# A nanobody on the helical face of an acyl carrier protein

The surface we are looking at is formed by two helices and their neighbouring loops, with a hydrophobic patch bordered by charged side chains. It belongs to our target, an acyl carrier protein from Streptomyces, and the binder covering it is a nanobody.

Target sequence: MTSSAAPLTTTEGIQTWLRARVSHYVNIPVEQIRIDVRLTDYGMDSLAALTFSGEIEDEYGIEVPATMAWDHPTIVAISVLLRRRIDDAATAS

Starting nanobody: QVQLQESGGGLVQPGGSLRLSCAASGSISSLLGIGWYRQPPGKQREWVATITFLDETLYADSVKGRFAISRDNAKNTVYLQMNDLKPEDTAVYYCNADDNSDESWGQGTQVTVSS

Co-folded model of the target and the binder:
């Protein structure tokens, strides 16, 4: 269950959450997780990427493809995509 | 916050092309993402395309393969090349810049696709 109100939809807020989850999967301190580095450069494997996609769906209440981390290999790309999908879901009538 | 000015909108026939420009008042090279949203008549604003500071391009499914986003950091300008335009692409197109914790929006440029 998410502990926040509906996502604030800022890319910074999404990036903060993503950095924490990537830090967990790759076992690198969160302060060393950069938004402009490929996740595979941190050693993120395909199982972790699938689990990460599932966590994103659960946290933000949206659907994301299982291949998201391959198609969008940095936190910046993922956060921009997620913000857009969250905005679209919030404004869907 | 950066100020954004769109241009290049107009009236075009179905199947035609337009190129939109978004000129920024400052450097765009470090913005997390800059791109385009659109608001069709009587509908809610929807995302179109974004380019990140790493030149990663992202597109909505409805425009993928027809639209191409690019940027020129020396001119602080982002472009949207729109090909194979359809009546459903009719909308006001807004430039949007994502600067860490905040957003900037342009005033919009009208694109009308009609025979």
């Amino acid at each position: 269950m998410t502990s926040s109100a509906a996502p604030l939809t800022t890319t910074e807020g999404i990036q903060t959450w993503l950095r924490a989850r990537v830090s967990h999967y790759v076992n690198i301190p969160v302060e060393q997780i950069r938004i402009d580095v490929r996740l595979t450069d941190y050693g993120m494997d395909s199982l972790a990427a699938l689990t990460f996609s599932g966590e994103i769906e659960d946290e933000y209440g949206i659907e994301v493809p299982a291949t998201m981390a391959w198609d969008h290999p940095t936190i910046v790309a993922i956060s921009v995509l997620l913000r857009r999908r969250i905005d679209d879901a919030a404004t869907a009538s | 916050q950066v100020q954004l000015q769109e241009s290049g909108g107009g009236l075009v026939q179905p199947g035609g092309s337009l190129r939109l420009s978004c000129a920024a008042s400052g450097s765009i090279s470090s913005l997390l993402g800059i791109g385009w949203y659109r608001q069709p008549p009587g509908k809610q604003r929807e995302w179109v395309a974004t380019i990140t500071f790493l030149d990663e391009t992202l597109y909505a499914d409805s425009v993928k393969g027809r639209f191409a986003i690019s940027r020129d950091n020396a001119k602080n300008t982002v472009y949207l090349q729109m090909n194979d335009l359809k009546p459903e692409d009719t909308a006001v197109y807004y430039c949007n810049a994502d600067d860490n914790s905040d957003e900037s929006w342009g005033q919009g440029t009208q694109v009308t696709v009609s025979s």

Every structure and outcome here is computed, and none is measured. Numbering runs sequentially along each chain, without an antibody scheme. Each design makes one substitution in the reference, the best nanobody so far.

## The CDR2 edge and the CDR3 tip

We begin with L58V in CDR2, where the binder's leucine rests against target His72 and Val80. The design ranks worse. Its placement is uncertain, but valine may be too short to reach those partners.

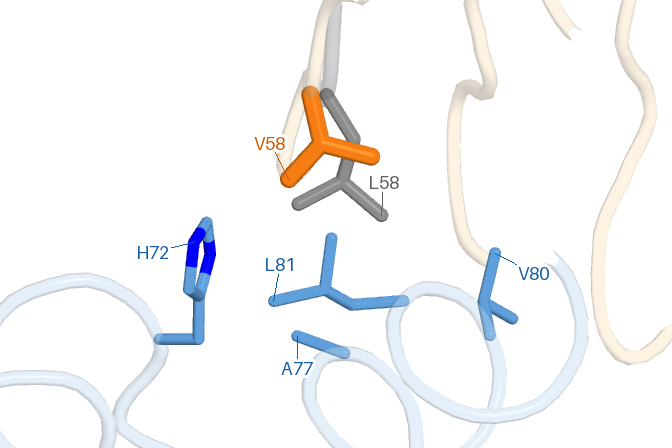
L58V laid onto the reference pose, with the old side chain gray, the new one orange, and target His72, Ala77, Val80 and Leu81 blue. Throughout, dashed lines are the polar contacts of just the one model drawn; the text goes by what most predictions agree on, which may be fewer bonds.

In CDR3, S101T replaces a serine that only grazes target Glu12. The substitution is predicted to be harmless, with no gain. Threonine brushes target Thr10 and Glu12, probably too lightly to matter.

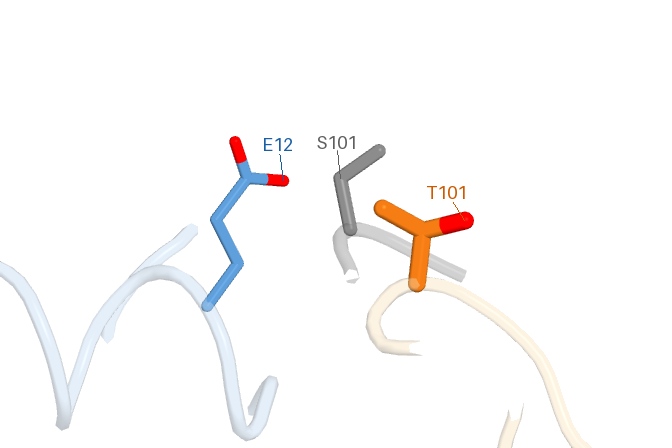
S101T beside target Glu12.

S101A takes the hydroxyl off that same serine near Glu12. The ranking is essentially unchanged. Alanine still skims Glu12, suggesting that the hydroxyl contributes little in this reference.

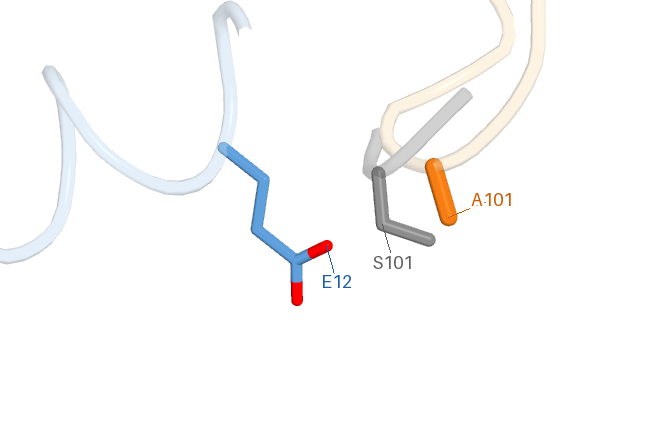
S101A beside target Glu12.

L58F puts a ring where leucine meets target His72 and Val80. We get a predicted loss, and no reliable placement. Since valine also loses, this site may need leucine's shape as well as its hydrophobicity.

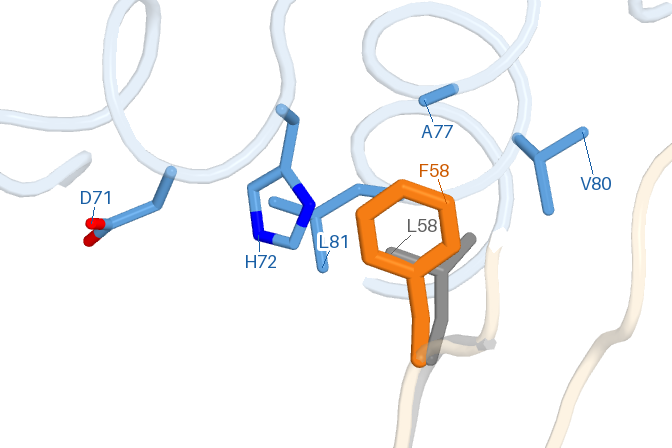
L58F laid onto the reference pose, with target Asp71, His72, Ala77, Val80 and Leu81.

N100F replaces an asparagine whose backbone hydrogen-bonds to the backbone of target Glu12. This is expected to be a weaker binder. No dependable pose emerges, though a bulky ring could disturb the close approach that backbone pairing requires.

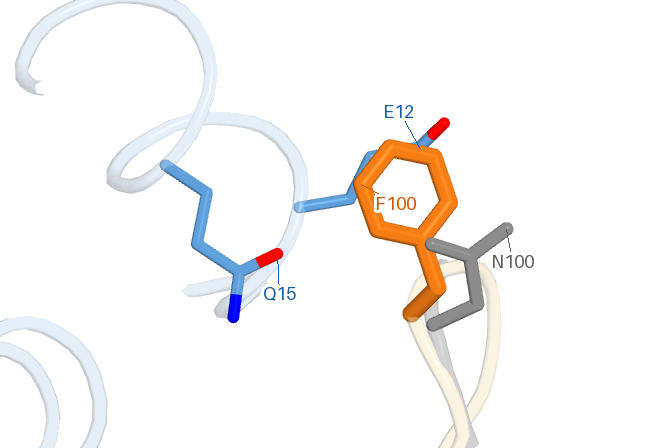
N100F laid onto the reference pose, with target Glu12 and Gln15.

E56F changes a CDR2 glutamate that hydrogen-bonds to target Thr74 and lies against it and Ala77. The substitution is predicted to be harmful. The new contacts are uncertain, but phenylalanine's side chain cannot make that hydrogen bond, a likely cost.

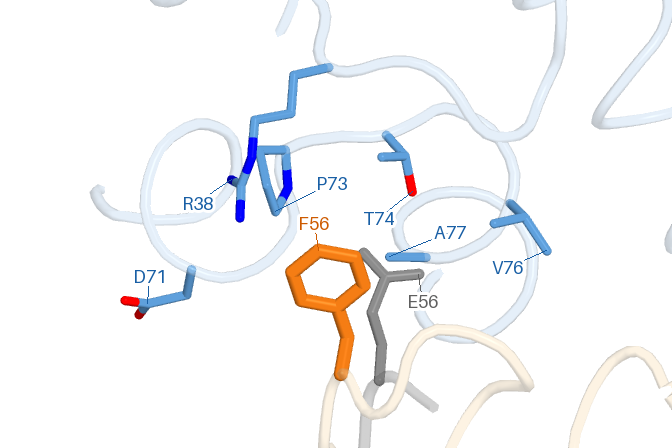
E56F with target Arg38, Asp71, Pro73, Thr74, Val76 and Ala77.

F53R puts a positive charge where the binder's ring meets target Asp36 and Val76. It ranks about the same, so the starting nanobody remains our reference. The pose shifts, leaving arginine just brushing target Ile35 and Val76. Binder Arg45 and Lys64 gain salt bridges to target Asp88 and Asp71, perhaps offsetting lost packing against Val80 and Arg84.

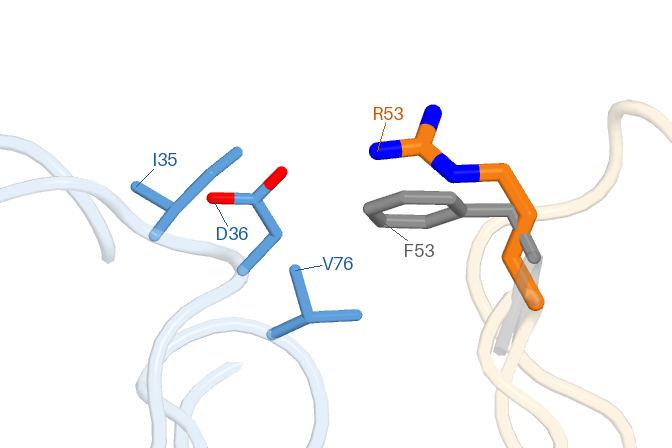
F53R with target Ile35, Asp36 and Val76.

## CDR3 and the charged border

Now take E103Y. The binder's glutamate forms a salt bridge with target Arg83, but also sits near the negative Asp87. The result is a large predicted gain, and this becomes the reference. Tyrosine lies against target Arg83, Arg84 and Asp87, hydrogen-bonding to the latter two. Elsewhere, binder Leu32 reaches target Val80, while binder Thr50 and Asp98 engage Arg84. Relief of repulsion and broader contact probably outweigh the lost salt bridge, a reminder to judge a charge by all its neighbours.

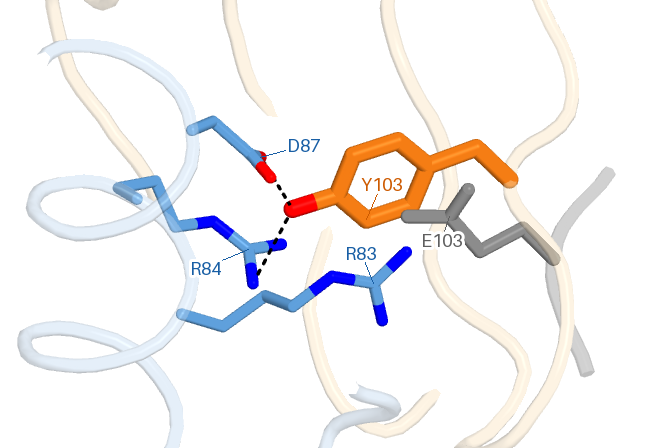
E103Y with target Arg83, Arg84 and Asp87.

S101I replaces a serine that, in this reference, hydrogen-bonds to target Glu12. The design ranks better, and we carry it forward. Isoleucine leans on Glu12 and makes a backbone hydrogen bond to target Arg83, while binder Asn100 adds backbone pairing with target Thr11. The larger, branched side chain may help settle the loop between the helices.

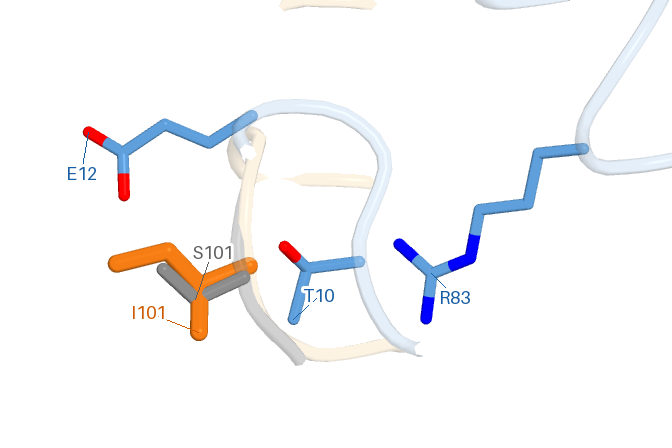
S101I with target Thr10, Glu12 and Arg83.

## The loops on either side of the patch

L54I moves the branch of a CDR2 side chain that contacts target Asp36 and Val76. It ranks far worse. Isoleucine keeps both partners, so the local contacts do not explain this. Farther away, binder Tyr37 loses its hydrogen bond to target Asp87 and binder Gln44 lets go of target Thr91, which may reflect altered seating.

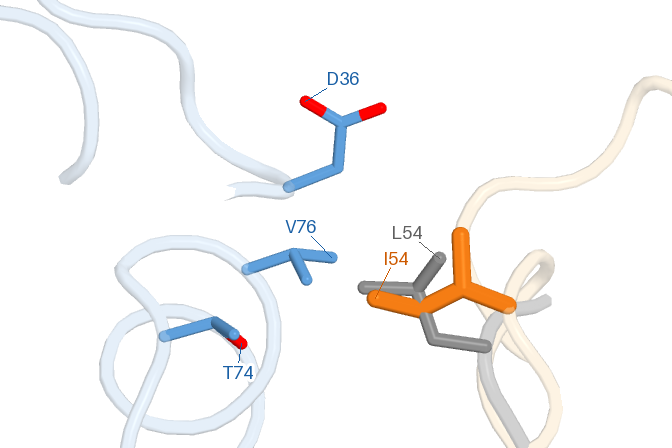
L54I with target Asp36, Thr74 and Val76.

I101D replaces the isoleucine that touches target Glu12 and bonds through its backbone to Arg83. The predicted loss is large. Aspartate makes a salt bridge with Arg83 and hydrogen bonds to target Thr11, yet contacts with Val76, Asp87 and Thr91 drop away elsewhere. Satisfying the new charge may come at the expense of the wider fit.

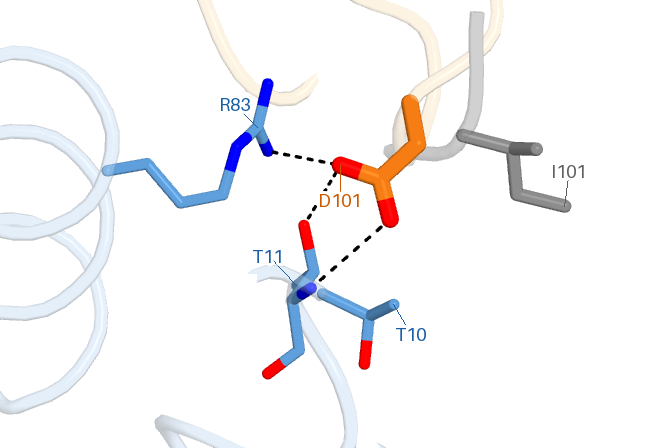
I101D with target Thr10, Thr11 and Arg83, the old binder laid onto the new pose.

F53Q exchanges the ring resting on target Val76 for an amide. We expect a much weaker binder, and its position is unresolved. Lost hydrophobic contact may contribute, although arginine is tolerated here in the starting nanobody, with a shifted pose and new salt bridges.

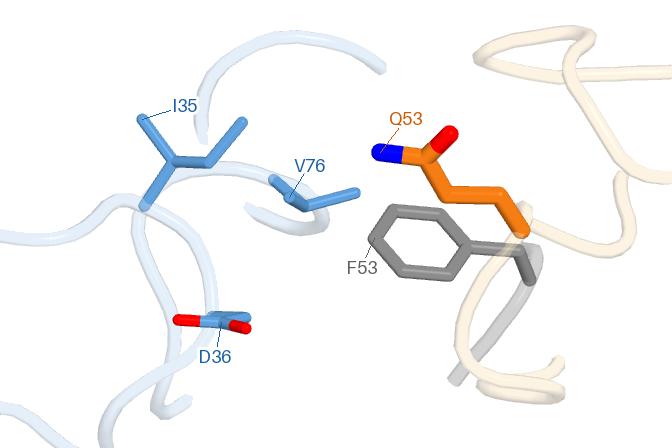
F53Q with target Ile35, Asp36 and Val76.

L54A trims the leucine lying against target Asp36 and Val76. This is predicted to be very harmful. The nanobody adopts a different pose, with alanine only grazing target Arg83. Taken with the isoleucine result, this suggests that both size and branching matter here.

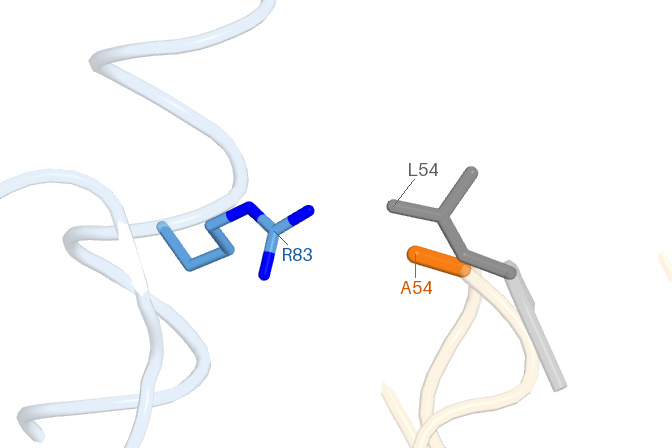
L54A with target Arg83, the old binder laid onto the new pose.

L58S replaces a leucine that now contacts target His72, Ala77, Val80 and Leu81. The design ranks far worse. Serine keeps just a glancing contact with His72, and the binder's framework loses contacts with target Leu81, Asp87 and Thr91. A small polar group presumably leaves this hydrophobic site unfilled.

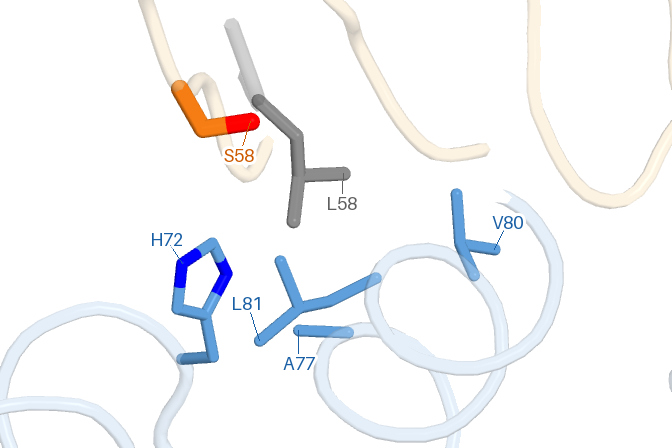
L58S with target His72, Ala77, Val80 and Leu81.

## CDR1 and the base of CDR3

L32I reshapes a CDR1 side chain touching target Thr11, Val76 and Val80. It is predicted to be helpful, and the design becomes our reference. Isoleucine keeps both valines and gives up Thr11. It may fit the valines more snugly, but the contacts alone do not explain the gain.

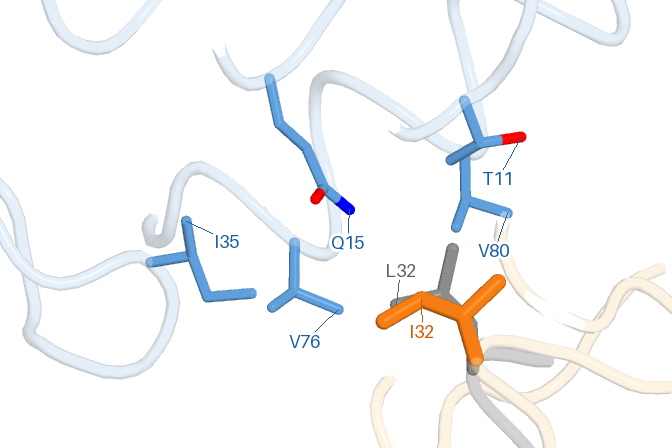
L32I with target Thr11, Gln15, Ile35, Val76 and Val80.

I32N puts an amide where that isoleucine covers target Val76 and Val80. A large predicted loss follows. Asparagine instead touches target Thr11 and hydrogen-bonds to Gln15, while binder Tyr37 and Trp47 lose contacts. The new bond apparently cannot repay leaving the valines.

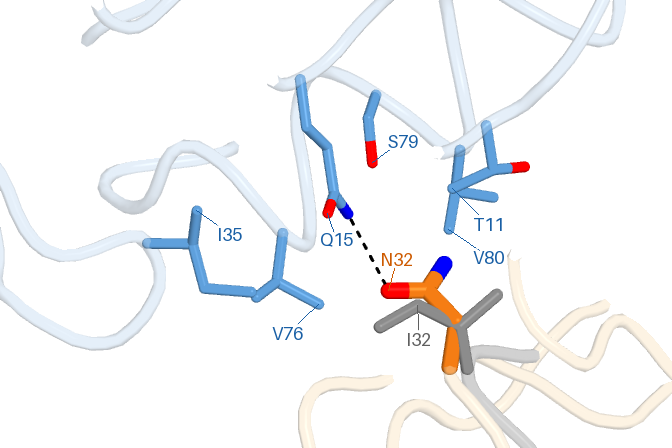
I32N with target Thr11, Gln15, Ile35, Val76, Ser79 and Val80.

N96Y enlarges a residue at the base of CDR3 that scarcely reaches target Arg84. It ranks far worse. The pose changes, and tyrosine finds no consistent partner on the target. There may be no room for a ring in the reference arrangement.

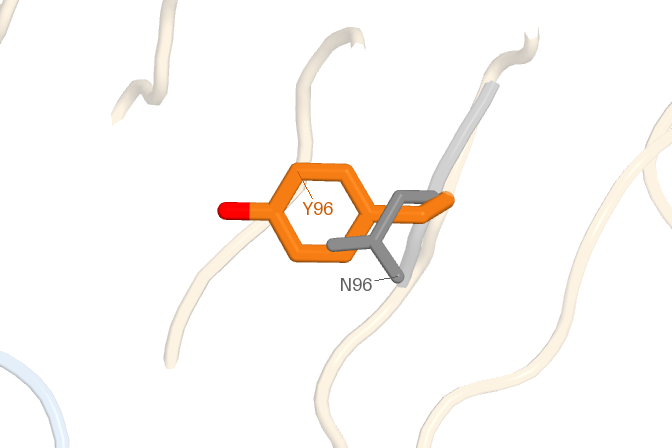
N96Y with the old binder laid onto the new pose and no target residue close enough to draw.

## The whole interface

The best design is L32I+S101I+E103Y. It ranks far better than the starting nanobody, and its interface is predicted with confidence.

Final sequence: QVQLQESGGGLVQPGGSLRLSCAASGSISSLIGIGWYRQPPGKQREWVATITFLDETLYADSVKGRFAISRDNAKNTVYLQMNDLKPEDTAVYYCNADDNIDYSWGQGTQVTVSS

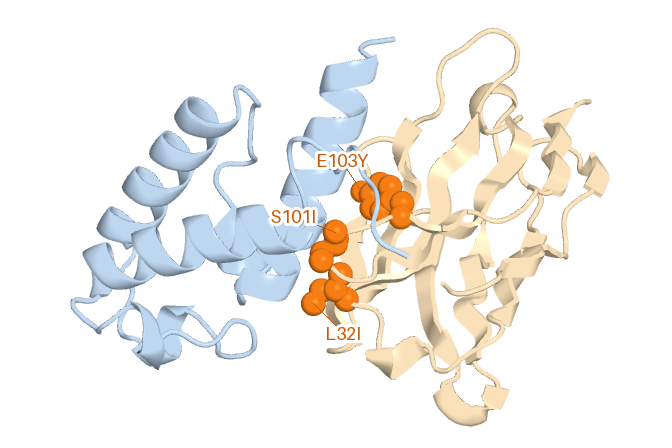
The final complex, with the target pale blue, the binder pale orange, and the side chains of L32I+S101I+E103Y as orange spheres.

So what does this target want? The predictions favor well-shaped hydrophobic cover over its Val76, Val80 and Leu81. On the binder, that means isoleucine at 32 and leucine at 54 and 58, alongside Phe53 and framework Trp47. Branching matters locally, since swapping leucine for isoleucine is a predicted gain at 32 and a large predicted loss at 54.

Around that patch, they favor keeping binder Glu56 bonded to target Thr74, and binder Asn100 paired with the backbone of target Thr11 and Glu12, with isoleucine next to it at 101. The target's mixed charges at Arg83, Arg84 and Asp87 suit a neutral tyrosine at 103 that both packs and hydrogen-bonds. Binder Asp98 supplies salt bridges to the two arginines, though no substitution tests it.

The predictions argue against small or polar replacements at binder positions 32, 54 and 58, aromatic rings at 56, 58, 96 and 100, and negative charge at 101 or 103. A new hydrogen bond or salt bridge is not enough to make them favor a design when the wider fit suffers.